Antibody Fv mutations against an Acidobacteriota thioredoxin domain-containing protein

The target is a thioredoxin domain-containing protein from an unclassified member of the Acidobacteriota, and the binder is an antibody Fv.

Target sequence: MAAGEIGSRLPDFSVNDLRGNALSSANFRGKVVLIDFWATWCQPCKKEMPGYQKLADTYGPRGLVVIGFKFDNMPDTEDPLQFAKSIGVHYPLAVATEDVRQRFGGIEGLPTTMIYDRDGILRTKVIGFEYAEKIEQALKPLL

Starting heavy and light chains: VH: QVQLVESGAEVKKPGSSVKVSCKASGGIYALYFVSWVRQAPGRGLEWMGRFSHIFGITNYAQNFPGRVTITADKSTSTVYMELRSLTSDDTAVYYCARLKQMIYMDVWGQGTMVTVSS VL: AIRMTQSPSTLSASVGDRVTITCRASQTIYDFLAWYQQKPGKAPKLLIYDASSLQSGVPSRFSGSGSGTEFTLTISSLQPDDFATYYCQQTDKRFKSTFGQGTRLEIK

Here is the predicted structure of the unmutated complex.
Amino acid sequence: MAAGEIGSRLPDFSVNDLRGNALSSANFRGKVVLIDFWATWCQPCKKEMPGYQKLADTYGPRGLVVIGFKFDNMPDTEDPLQFAKSIGVHYPLAVATEDVRQRFGGIEGLPTTMIYDRDGILRTKVIGFEYAEKIEQALKPLL
Amino acid sequence: QVQLVESGAEVKKPGSSVKVSCKASGGIYALYFVSWVRQAPGRGLEWMGRFSHIFGITNYAQNFPGRVTITADKSTSTVYMELRSLTSDDTAVYYCARLKQMIYMDVWGQGTMVTVSS
Amino acid sequence: AIRMTQSPSTLSASVGDRVTITCRASQTIYDFLAWYQQKPGKAPKLLIYDASSLQSGVPSRFSGSGSGTEFTLTISSLQPDDFATYYCQQTDKRFKSTFGQGTRLEIK
Repeated sequence: MAAGEIGSRLPDFSVNDLRGNALSSANFRGKVVLIDFWATWCQPCKKEMPGYQKLADTYGPRGLVVIGFKFDNMPDTEDPLQFAKSIGVHYPLAVATEDVRQRFGGIEGLPTTMIYDRDGILRTKVIGFEYAEKIEQALKPLL
Repeated sequence: QVQLVESGAEVKKPGSSVKVSCKASGGIYALYFVSWVRQAPGRGLEWMGRFSHIFGITNYAQNFPGRVTITADKSTSTVYMELRSLTSDDTAVYYCARLKQMIYMDVWGQGTMVTVSS
Repeated sequence: AIRMTQSPSTLSASVGDRVTITCRASQTIYDFLAWYQQKPGKAPKLLIYDASSLQSGVPSRFSGSGSGTEFTLTISSLQPDDFATYYCQQTDKRFKSTFGQGTRLEIK
């Protein structure tokens, strides 16, 4: 099963988040993992991310992990941490380097949301903006 | 300062094709996201499609099925829109526009008049 | 495709008037809405993005409001330079856009 296709596994990664904290895929064994690819120049990403923060708050105790990977292939239009602060987002944010993007099978557009189940299997992939309520419907059965 | 310069006016016969160019001046990011919009005389604006240079993909309006192709040439900072199987209903001014934040048209070309007549 | 309906189609007003133009979406577009001004023979000009954010260089007498399905463009004190046609535009989650049919603002 090719990376980034439904049924593929959560790729191995070990990076530092934007605050300098370690972020490793090994730490998420047994968790439902929501990966969101975004950028500071992506307005639909900006509109989507507060809903994902609410999902992280609501379902974190039930084993949801939310991680944002920021594209680095174009200059930021504002400081990424100030961007996150302005919309109330504080789940882990890291850089989606070319290596990270390739490990996820290449990312074809922004935003892109990927939901992996507790066995690390990709169950949902959405390219483009999606309502948080619909994302919630996809992730709840996996918890 | 970003400017978009389109190719000159064209007169075409029904059944032919037209290819309009849109060349960006200014910064490297001018053509990362481009839309094409047309306007028939006395009519409103009609979105035709969108090119994402960053991702190499195109989104097309449903009302031009199979008739529109949008392409780009990175080396010349130029985006093209080709409309095939022309009819008199395709007589319009064709605009290219750069997209702010992936979706909002903040810089427009001057427009290219395409007249389709037999 | 999401339909955008503007009202009124034509509006007559005097210099100094407060003018309001409405745009309705056939389904929610959150606030992914822009307003454009177009004068005859010219390309459109972006006025408002994200439903309410003023584009750089646009006079502060222009403002936008709304979310979901109903949006308004307001000109607080009409100037002679504001005589134009106005369009709303949405972009959906698949990056397809549609325009409203336009509102022609005429001076009385």

Every structure, contact and change in binding described here is computed, and none has been measured. Residues are numbered sequentially along each chain.

Trial 1 makes a single mutation, heavy Phe55→Tyr, in CDR-H2. In the starting design, the Phe55 ring lies against target residues Phe71, Glu108, Gly109 and Leu110. The mutation keeps the ring and adds a hydroxyl group. The variant is predicted to bind far more weakly, so the starting design remains the incumbent. The model no longer places Tyr55 reliably against the target, which leaves no new contacts to read. A likely reason is that the added polar group is poorly suited to a spot where the ring meets nonpolar side chains such as Phe71 and Leu110.

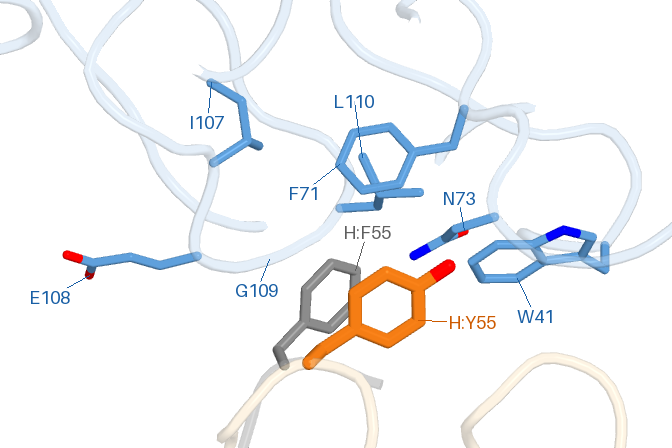
Heavy Phe55→Tyr, laid onto the earlier design's pose, with the old side chain in gray, the new one in orange and target residues including Phe71, Glu108, Gly109 and Leu110 in blue. Only one of the repeated predictions is pictured each time, with dashes for its possible hydrogen bonds; the description keeps to bonds found in a majority of the models.

Trial 2 combines heavy Phe33→Asn + light Asp31→Glu + light Phe95→Leu. Heavy Phe33, in CDR-H1, rests on target Trp41. Light Asp31, in CDR-L1, forms a salt bridge with target Lys47, and light Phe95, in CDR-L3, touches target Pro44. Together the mutations are predicted to destabilize the complex severely, and the incumbent stays. None of the three new side chains has a dependable position in the model. Replacing an aromatic ring beside Trp41 with a polar asparagine is a plausible contributor, but the trial can't separate it from the other two changes.

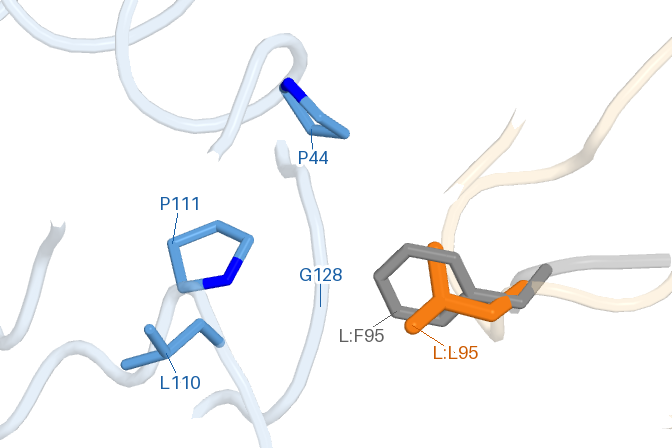
Light Phe95→Leu, shown with target residues Pro44, Leu110, Pro111 and Gly128.

Trial 3 changes one residue, light Tyr30→Asn, in CDR-L1. Tyr30 lies against target Phe129 and Tyr131, and asparagine is smaller and has no ring. This variant is predicted to bind more tightly and becomes the new incumbent. Asn30 gives up Phe129 but stays on Tyr131, where its backbone also forms a hydrogen bond. Elsewhere, heavy Ile54 gains contact with target Trp41, and light Lys93 is no longer close to target Lys134. Less repulsion between those two positive charges may contribute to the gain.

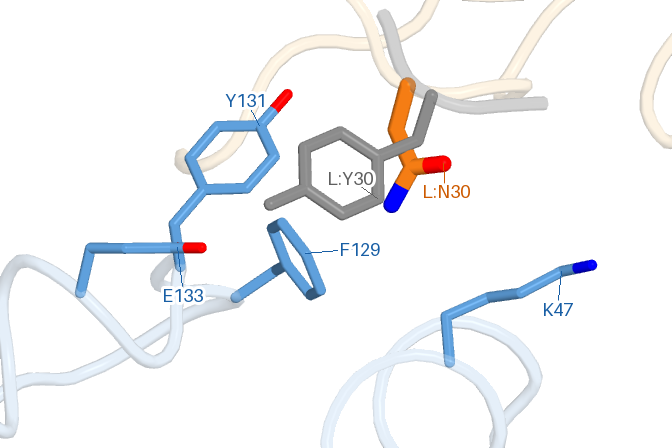
Light Tyr30→Asn, shown with target residues Lys47, Phe129, Tyr131 and Glu133.

Trial 4 also makes one change, light Lys93→Ile, in CDR-L3. Lys93 touches target Phe129 and forms a salt bridge with target Glu130, so the mutation trades a long charged side chain for a nonpolar one. Predicted binding is weaker, and the incumbent with Asn30 is kept. Ile93 settles against target Pro44 and Gly128, while neighboring light Arg94 takes over both the contact with Phe129 and the salt bridge with Glu130. Light Phe95 loses its contact with Pro44. Because the salt bridge is handed over and not lost, the contacts give no clear reason for the result.

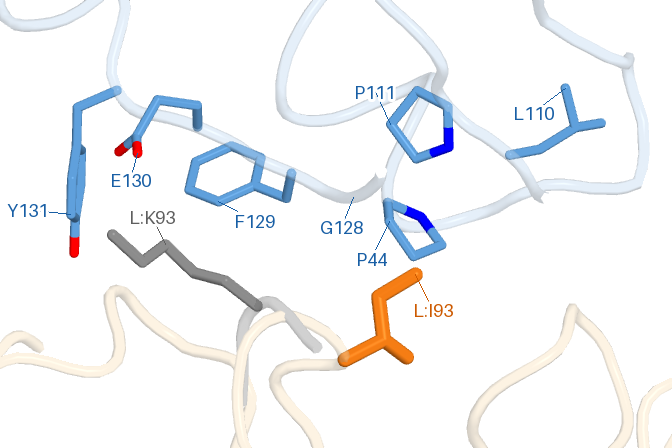
Light Lys93→Ile, shown with target residues including Pro44, Gly128, Phe129 and Glu130.

Trial 5 brings that mutation back in company: heavy Gln101→Gly + light Thr91→Ile + light Lys93→Ile. Heavy Gln101, in CDR-H3, touches target Gln43. Light Thr91 has no steady contact with the target, and light Lys93 has the same two partners as before, Phe129 and Glu130. The combination is expected to be a stronger binder, and all three mutations are carried forward. Gly101 now forms a hydrogen bond with Gln43, backbone to backbone. Ile91 still has no steady contact, and Ile93 rests on Phe129. Since Lys93→Ile is unfavorable by itself, the improvement seems to depend on one or both of its companions, though the trial doesn't show which.

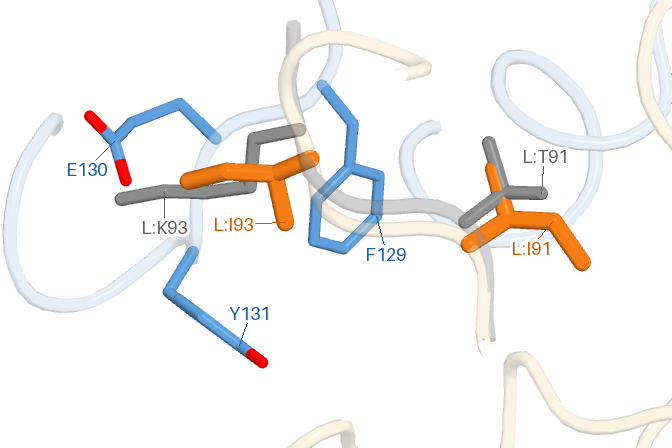
Light Thr91→Ile and light Lys93→Ile, shown with target residues Phe129, Glu130 and Tyr131.

Trial 6 tests heavy Ile54→Val + light Asn30→Ala + light Arg94→Asn. Heavy Ile54, in CDR-H2, touches target Met74, and light Asn30 touches target Tyr131. The side chain of light Arg94 forms a hydrogen bond to the backbone of target Phe129 and a salt bridge with target Glu130. The predicted effect is close to neutral, and the incumbent is retained. Val54 and Ala30 keep the contacts of the residues they replace, whereas Asn94 makes no steady contact. Asparagine carries no charge, so it can't replace the salt bridge, yet losing that interaction seems to cost little in this combination.

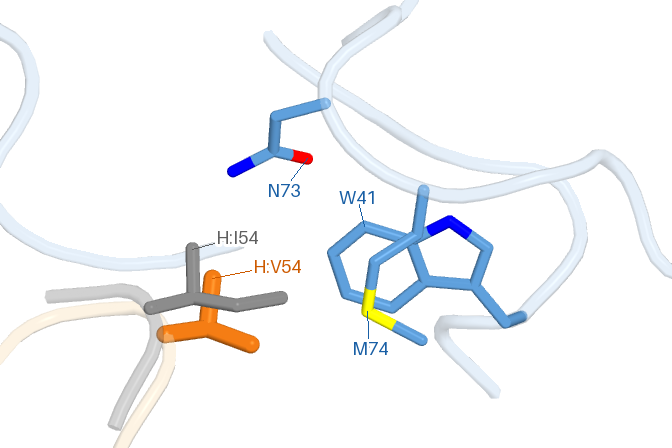
Heavy Ile54→Val, shown with target residues Trp41, Asn73 and Met74.

Trial 7 combines heavy Tyr29→Ile + heavy Ile103→Met + light Asp31→Ala. Heavy Tyr29, in CDR-H1, covers target Met74 and Pro75. Heavy Ile103, in CDR-H3, touches target Gln43 and Pro44, and light Asp31 pairs with target Lys47. Predicted binding is again about the same as the incumbent's, so nothing is carried forward. Ile29 has no steady contact, Met103 keeps only Pro44, and Ala31 merely grazes Lys47. Light Asp50 also loses its salt bridge with Lys47. These losses would suggest a weaker binder, so the contacts don't explain why the prediction holds steady.

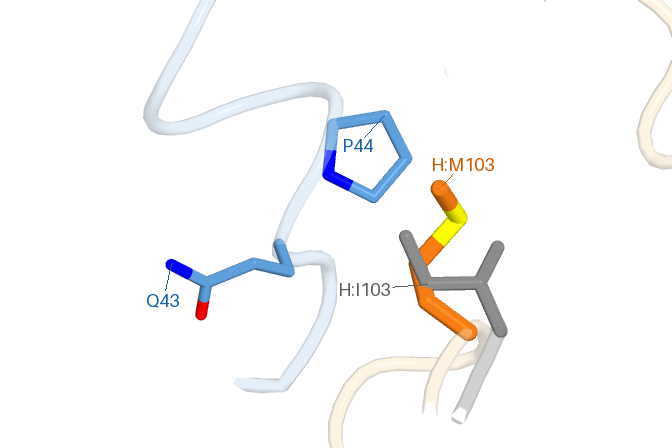
Heavy Ile103→Met, shown with target residues Gln43 and Pro44.

Trial 8 returns to two of the light-chain changes from trial 6 and adds a third: light Asn30→Ala + light Asp92→His + light Arg94→Asn. Asn30 touches target Tyr131, Asp92 has no steady contact, and Arg94 still interacts with Phe129 and Glu130. The set is predicted to stabilize the complex, and it becomes the new incumbent. Ala30 keeps Tyr131, and His92 reaches Phe129. Asn94 touches target Gly128, and its side chain forms a hydrogen bond to the backbone of Phe129. Light Ile93 shifts from Phe129 to Pro44 and Gly128, while light Phe95 loses Pro44. The aromatic ring of His92 may suit the neighboring Phe129, but its effect isn't isolated.

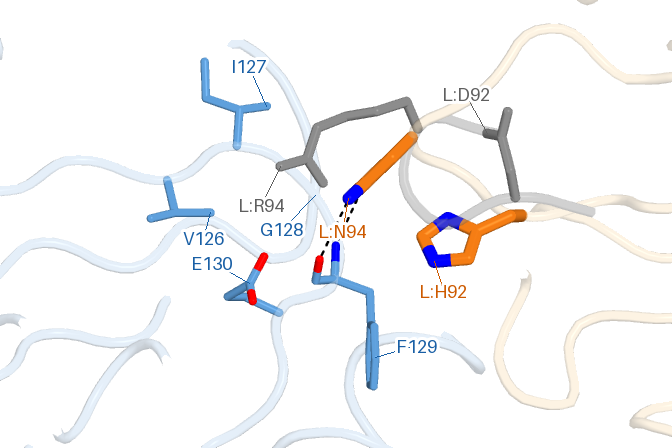
Light Asp92→His and light Arg94→Asn, shown with target residues including Gly128, Phe129 and Glu130.

Trial 9 makes heavy Ile103→Lys + light Asp50→Glu + light Asn94→Arg. Heavy Ile103 touches target Pro44. Light Asp50, in CDR-L2, forms a hydrogen bond with target Gln43 and a salt bridge with target Lys47, and light Asn94 holds Gly128 and the Phe129 backbone. The predicted effect is strongly negative, and the incumbent stands. The model gives no trustworthy placement for any of the new residues. Lysine puts a charge where isoleucine made a nonpolar contact with Pro44, which may be part of the problem, though the three changes can't be told apart.

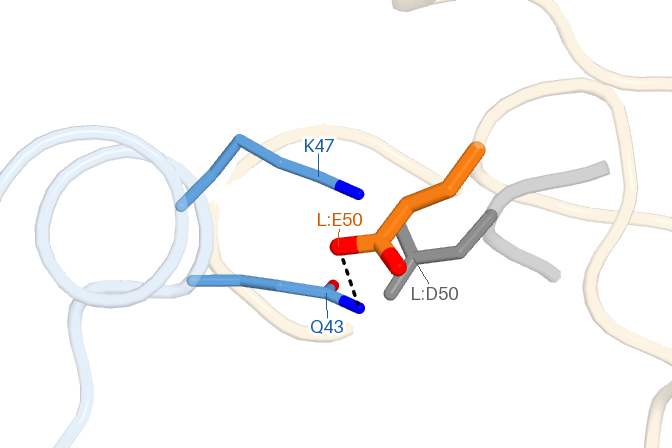
Light Asp50→Glu, shown with target residues Gln43 and Lys47.

Trial 10 tests heavy Met102→Trp + heavy Ile103→Trp + light Phe32→Glu. Heavy Met102, in CDR-H3, touches target Trp41, Cys42 and Leu110, and its neighbor Ile103 touches Pro44. Light Phe32, in CDR-L1, spans target Pro44, Lys47 and Phe129. This variant is expected to be a much weaker binder and is set aside. Again, the new side chains can't be placed with any confidence. Exchanging the Phe32 ring for a charged glutamate beside Pro44 and Phe129 is a likely contributor, but the two bulky tryptophans could matter as much.

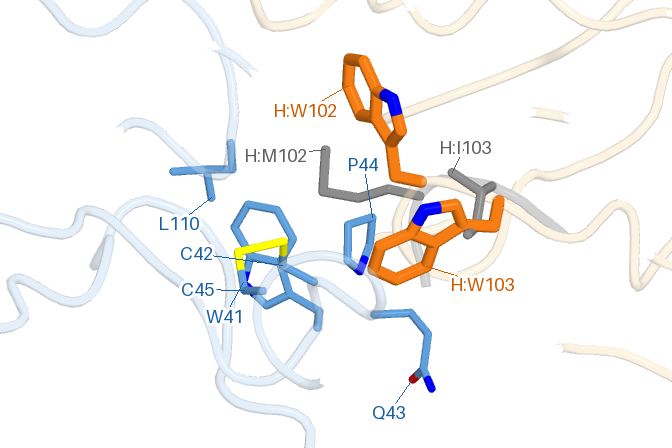
Heavy Met102→Trp and heavy Ile103→Trp, laid onto the earlier design's pose, with target residues including Trp41, Cys42, Pro44 and Leu110.

Trial 11 changes three heavy-chain residues: heavy Tyr32→Asp + heavy Phe55→Ile + heavy Tyr104→Arg. Tyr32 touches target Met74, Phe55 still covers Phe71, Glu108, Gly109 and Leu110, and Tyr104 only brushes target Gln43 and Lys47. Predicted binding is far weaker, and the incumbent is unchanged. Ile55 reaches Trp41 and Phe71 but loses the other three residues. Asp32 has only a marginal contact with Met74, and Arg104 has no steady one. Light Asp50 also loses its hydrogen bond with Gln43. Isoleucine is smaller than phenylalanine and has no ring, so poorer coverage at position 55 may account for part of the loss.

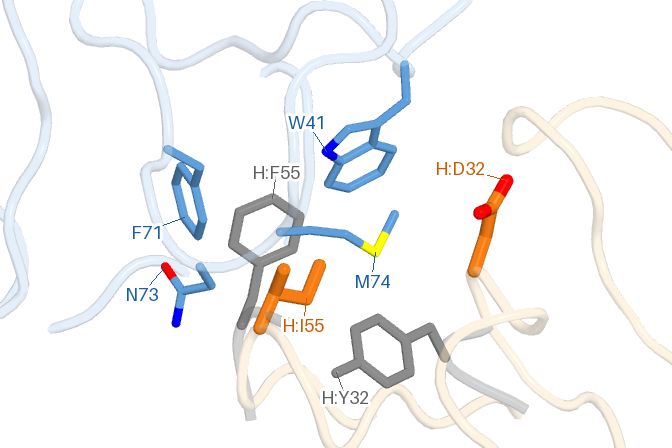
Heavy Tyr32→Asp and heavy Phe55→Ile, with the old binder laid onto the new pose and target residues Trp41, Phe71, Asn73 and Met74 drawn.

Trial 12 combines heavy Tyr104→Asp + light Ala30→Tyr + light Ser53→Lys, which restores the original tyrosine at light position 30. Tyr104 has its slight contacts with target Gln43 and Lys47, Ala30 touches Tyr131, and light Ser53, in CDR-L2, has no steady contact. The trio is predicted to destabilize the complex by a large margin, and the incumbent remains. Asp104 touches nothing steadily, Tyr30 stays on Tyr131, and Lys53 just reaches Gln43. Heavy Ile54 loses target Asn73. Such small changes in contact don't explain so large a drop.

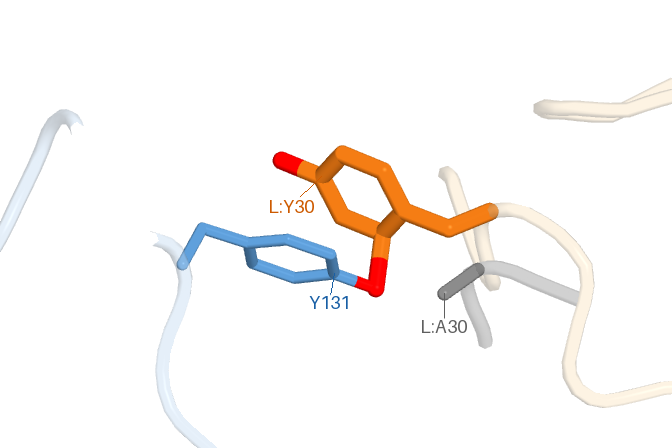
Light Ala30→Tyr, shown with target residue Tyr131.

Trial 13 tests heavy Phe55→Asn + heavy Ile57→Lys + light Ala30→Val. Phe55 has its usual four target partners, heavy Ile57 touches target Glu108, and Ala30 touches Tyr131. The variant is predicted to bind more weakly, so it isn't adopted. The side chain of Asn55 forms a hydrogen bond to the backbone of Glu108, but contact with Phe71, Gly109 and Leu110 is gone. Lys57 has no steady contact, while Val30 touches both Phe129 and Tyr131. A single hydrogen bond probably doesn't make up for the nonpolar contact that Phe55 provided.

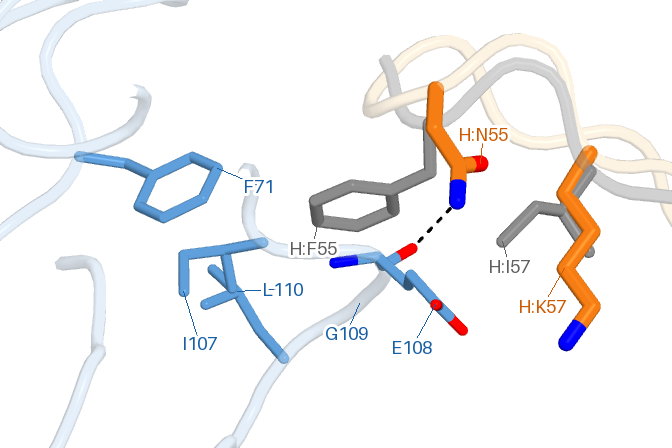
Heavy Phe55→Asn and heavy Ile57→Lys, shown with target residues including Phe71, Glu108, Gly109 and Leu110.

Trial 14 makes heavy Ile57→Thr + heavy Tyr104→Thr + light Lys96→Pro. Ile57 touches target Glu108, Tyr104 lies at the edge of Gln43 and Lys47, and light Lys96 has no steady contact. The predicted effect is positive, and the variant replaces the incumbent. Thr104 forms a hydrogen bond with Gln43, Thr57 keeps only a slight contact with Glu108, and Pro96 still touches nothing steadily. Heavy Ile54 loses Trp41 and Asn73. The new hydrogen bond may help, although the shares of the three mutations remain unknown.

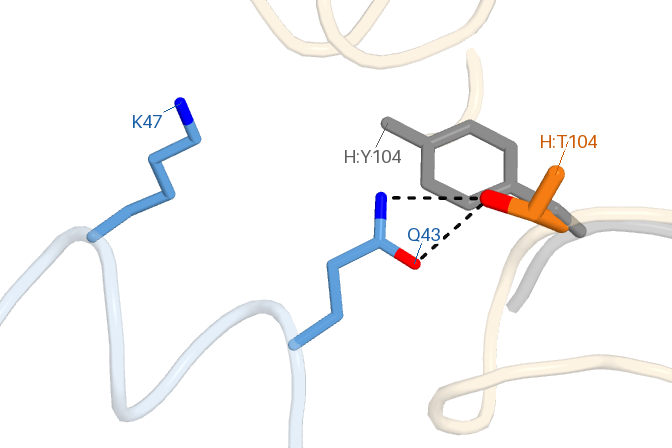
Heavy Tyr104→Thr, shown with target residues Gln43 and Lys47.

The design from trial 14 is the overall best, and it is predicted to bind far more tightly than the starting one.

Final heavy and light chains: VH: QVQLVESGAEVKKPGSSVKVSCKASGGIYALYFVSWVRQAPGRGLEWMGRFSHIFGTTNYAQNFPGRVTITADKSTSTVYMELRSLTSDDTAVYYCARLKGMITMDVWGQGTMVTVSS VL: AIRMTQSPSTLSASVGDRVTITCRASQTIADFLAWYQQKPGKAPKLLIYDASSLQSGVPSRFSGSGSGTEFTLTISSLQPDDFATYYCQQIHINFPSTFGQGTRLEIK

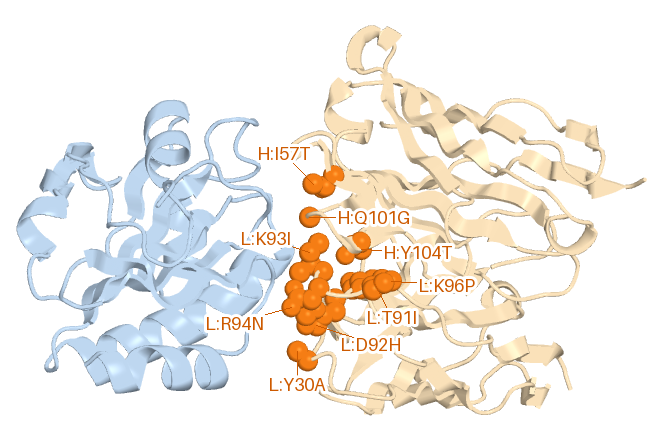
The whole final complex, with the target in pale blue, the binder in pale orange and the side chains that differ from the start as orange spheres.

For this target, the predictions favor a nonpolar core on the heavy chain. Phe55 is the clearest case: tyrosine alone is strongly unfavorable there, and isoleucine and asparagine appear only in losing combinations. Phe33 against Trp41, Met102 against Trp41, Cys42 and Leu110, and Ile103 against Pro44 complete that core. Methionine at 103 is tolerated in one combination, while lysine and tryptophan there occur only in variants that lose badly. Around Gln43, glycine at heavy 101 and threonine at heavy 104 both arrive in improving sets.

On the light chain, the predictions favor keeping Phe32 against Pro44, Lys47 and Phe129, and an acidic Asp50 to pair with Lys47. Asp31 can also pair with Lys47, but a combination containing alanine there holds its own. Position 30 seems to need only a small side chain beside Tyr131, since asparagine helps alone and alanine is part of a winning set. Near Phe129, His92, Ile93 and Asn94 work together in the final design, but Ile93 was unfavorable when first tried alone, so its value depends on its surroundings.

What to avoid, as far as these predictions go, is adding polar or charged groups to the nonpolar core, above all at heavy Phe55. The advice is firmest where a mutation was tried alone, and more tentative wherever several changed together.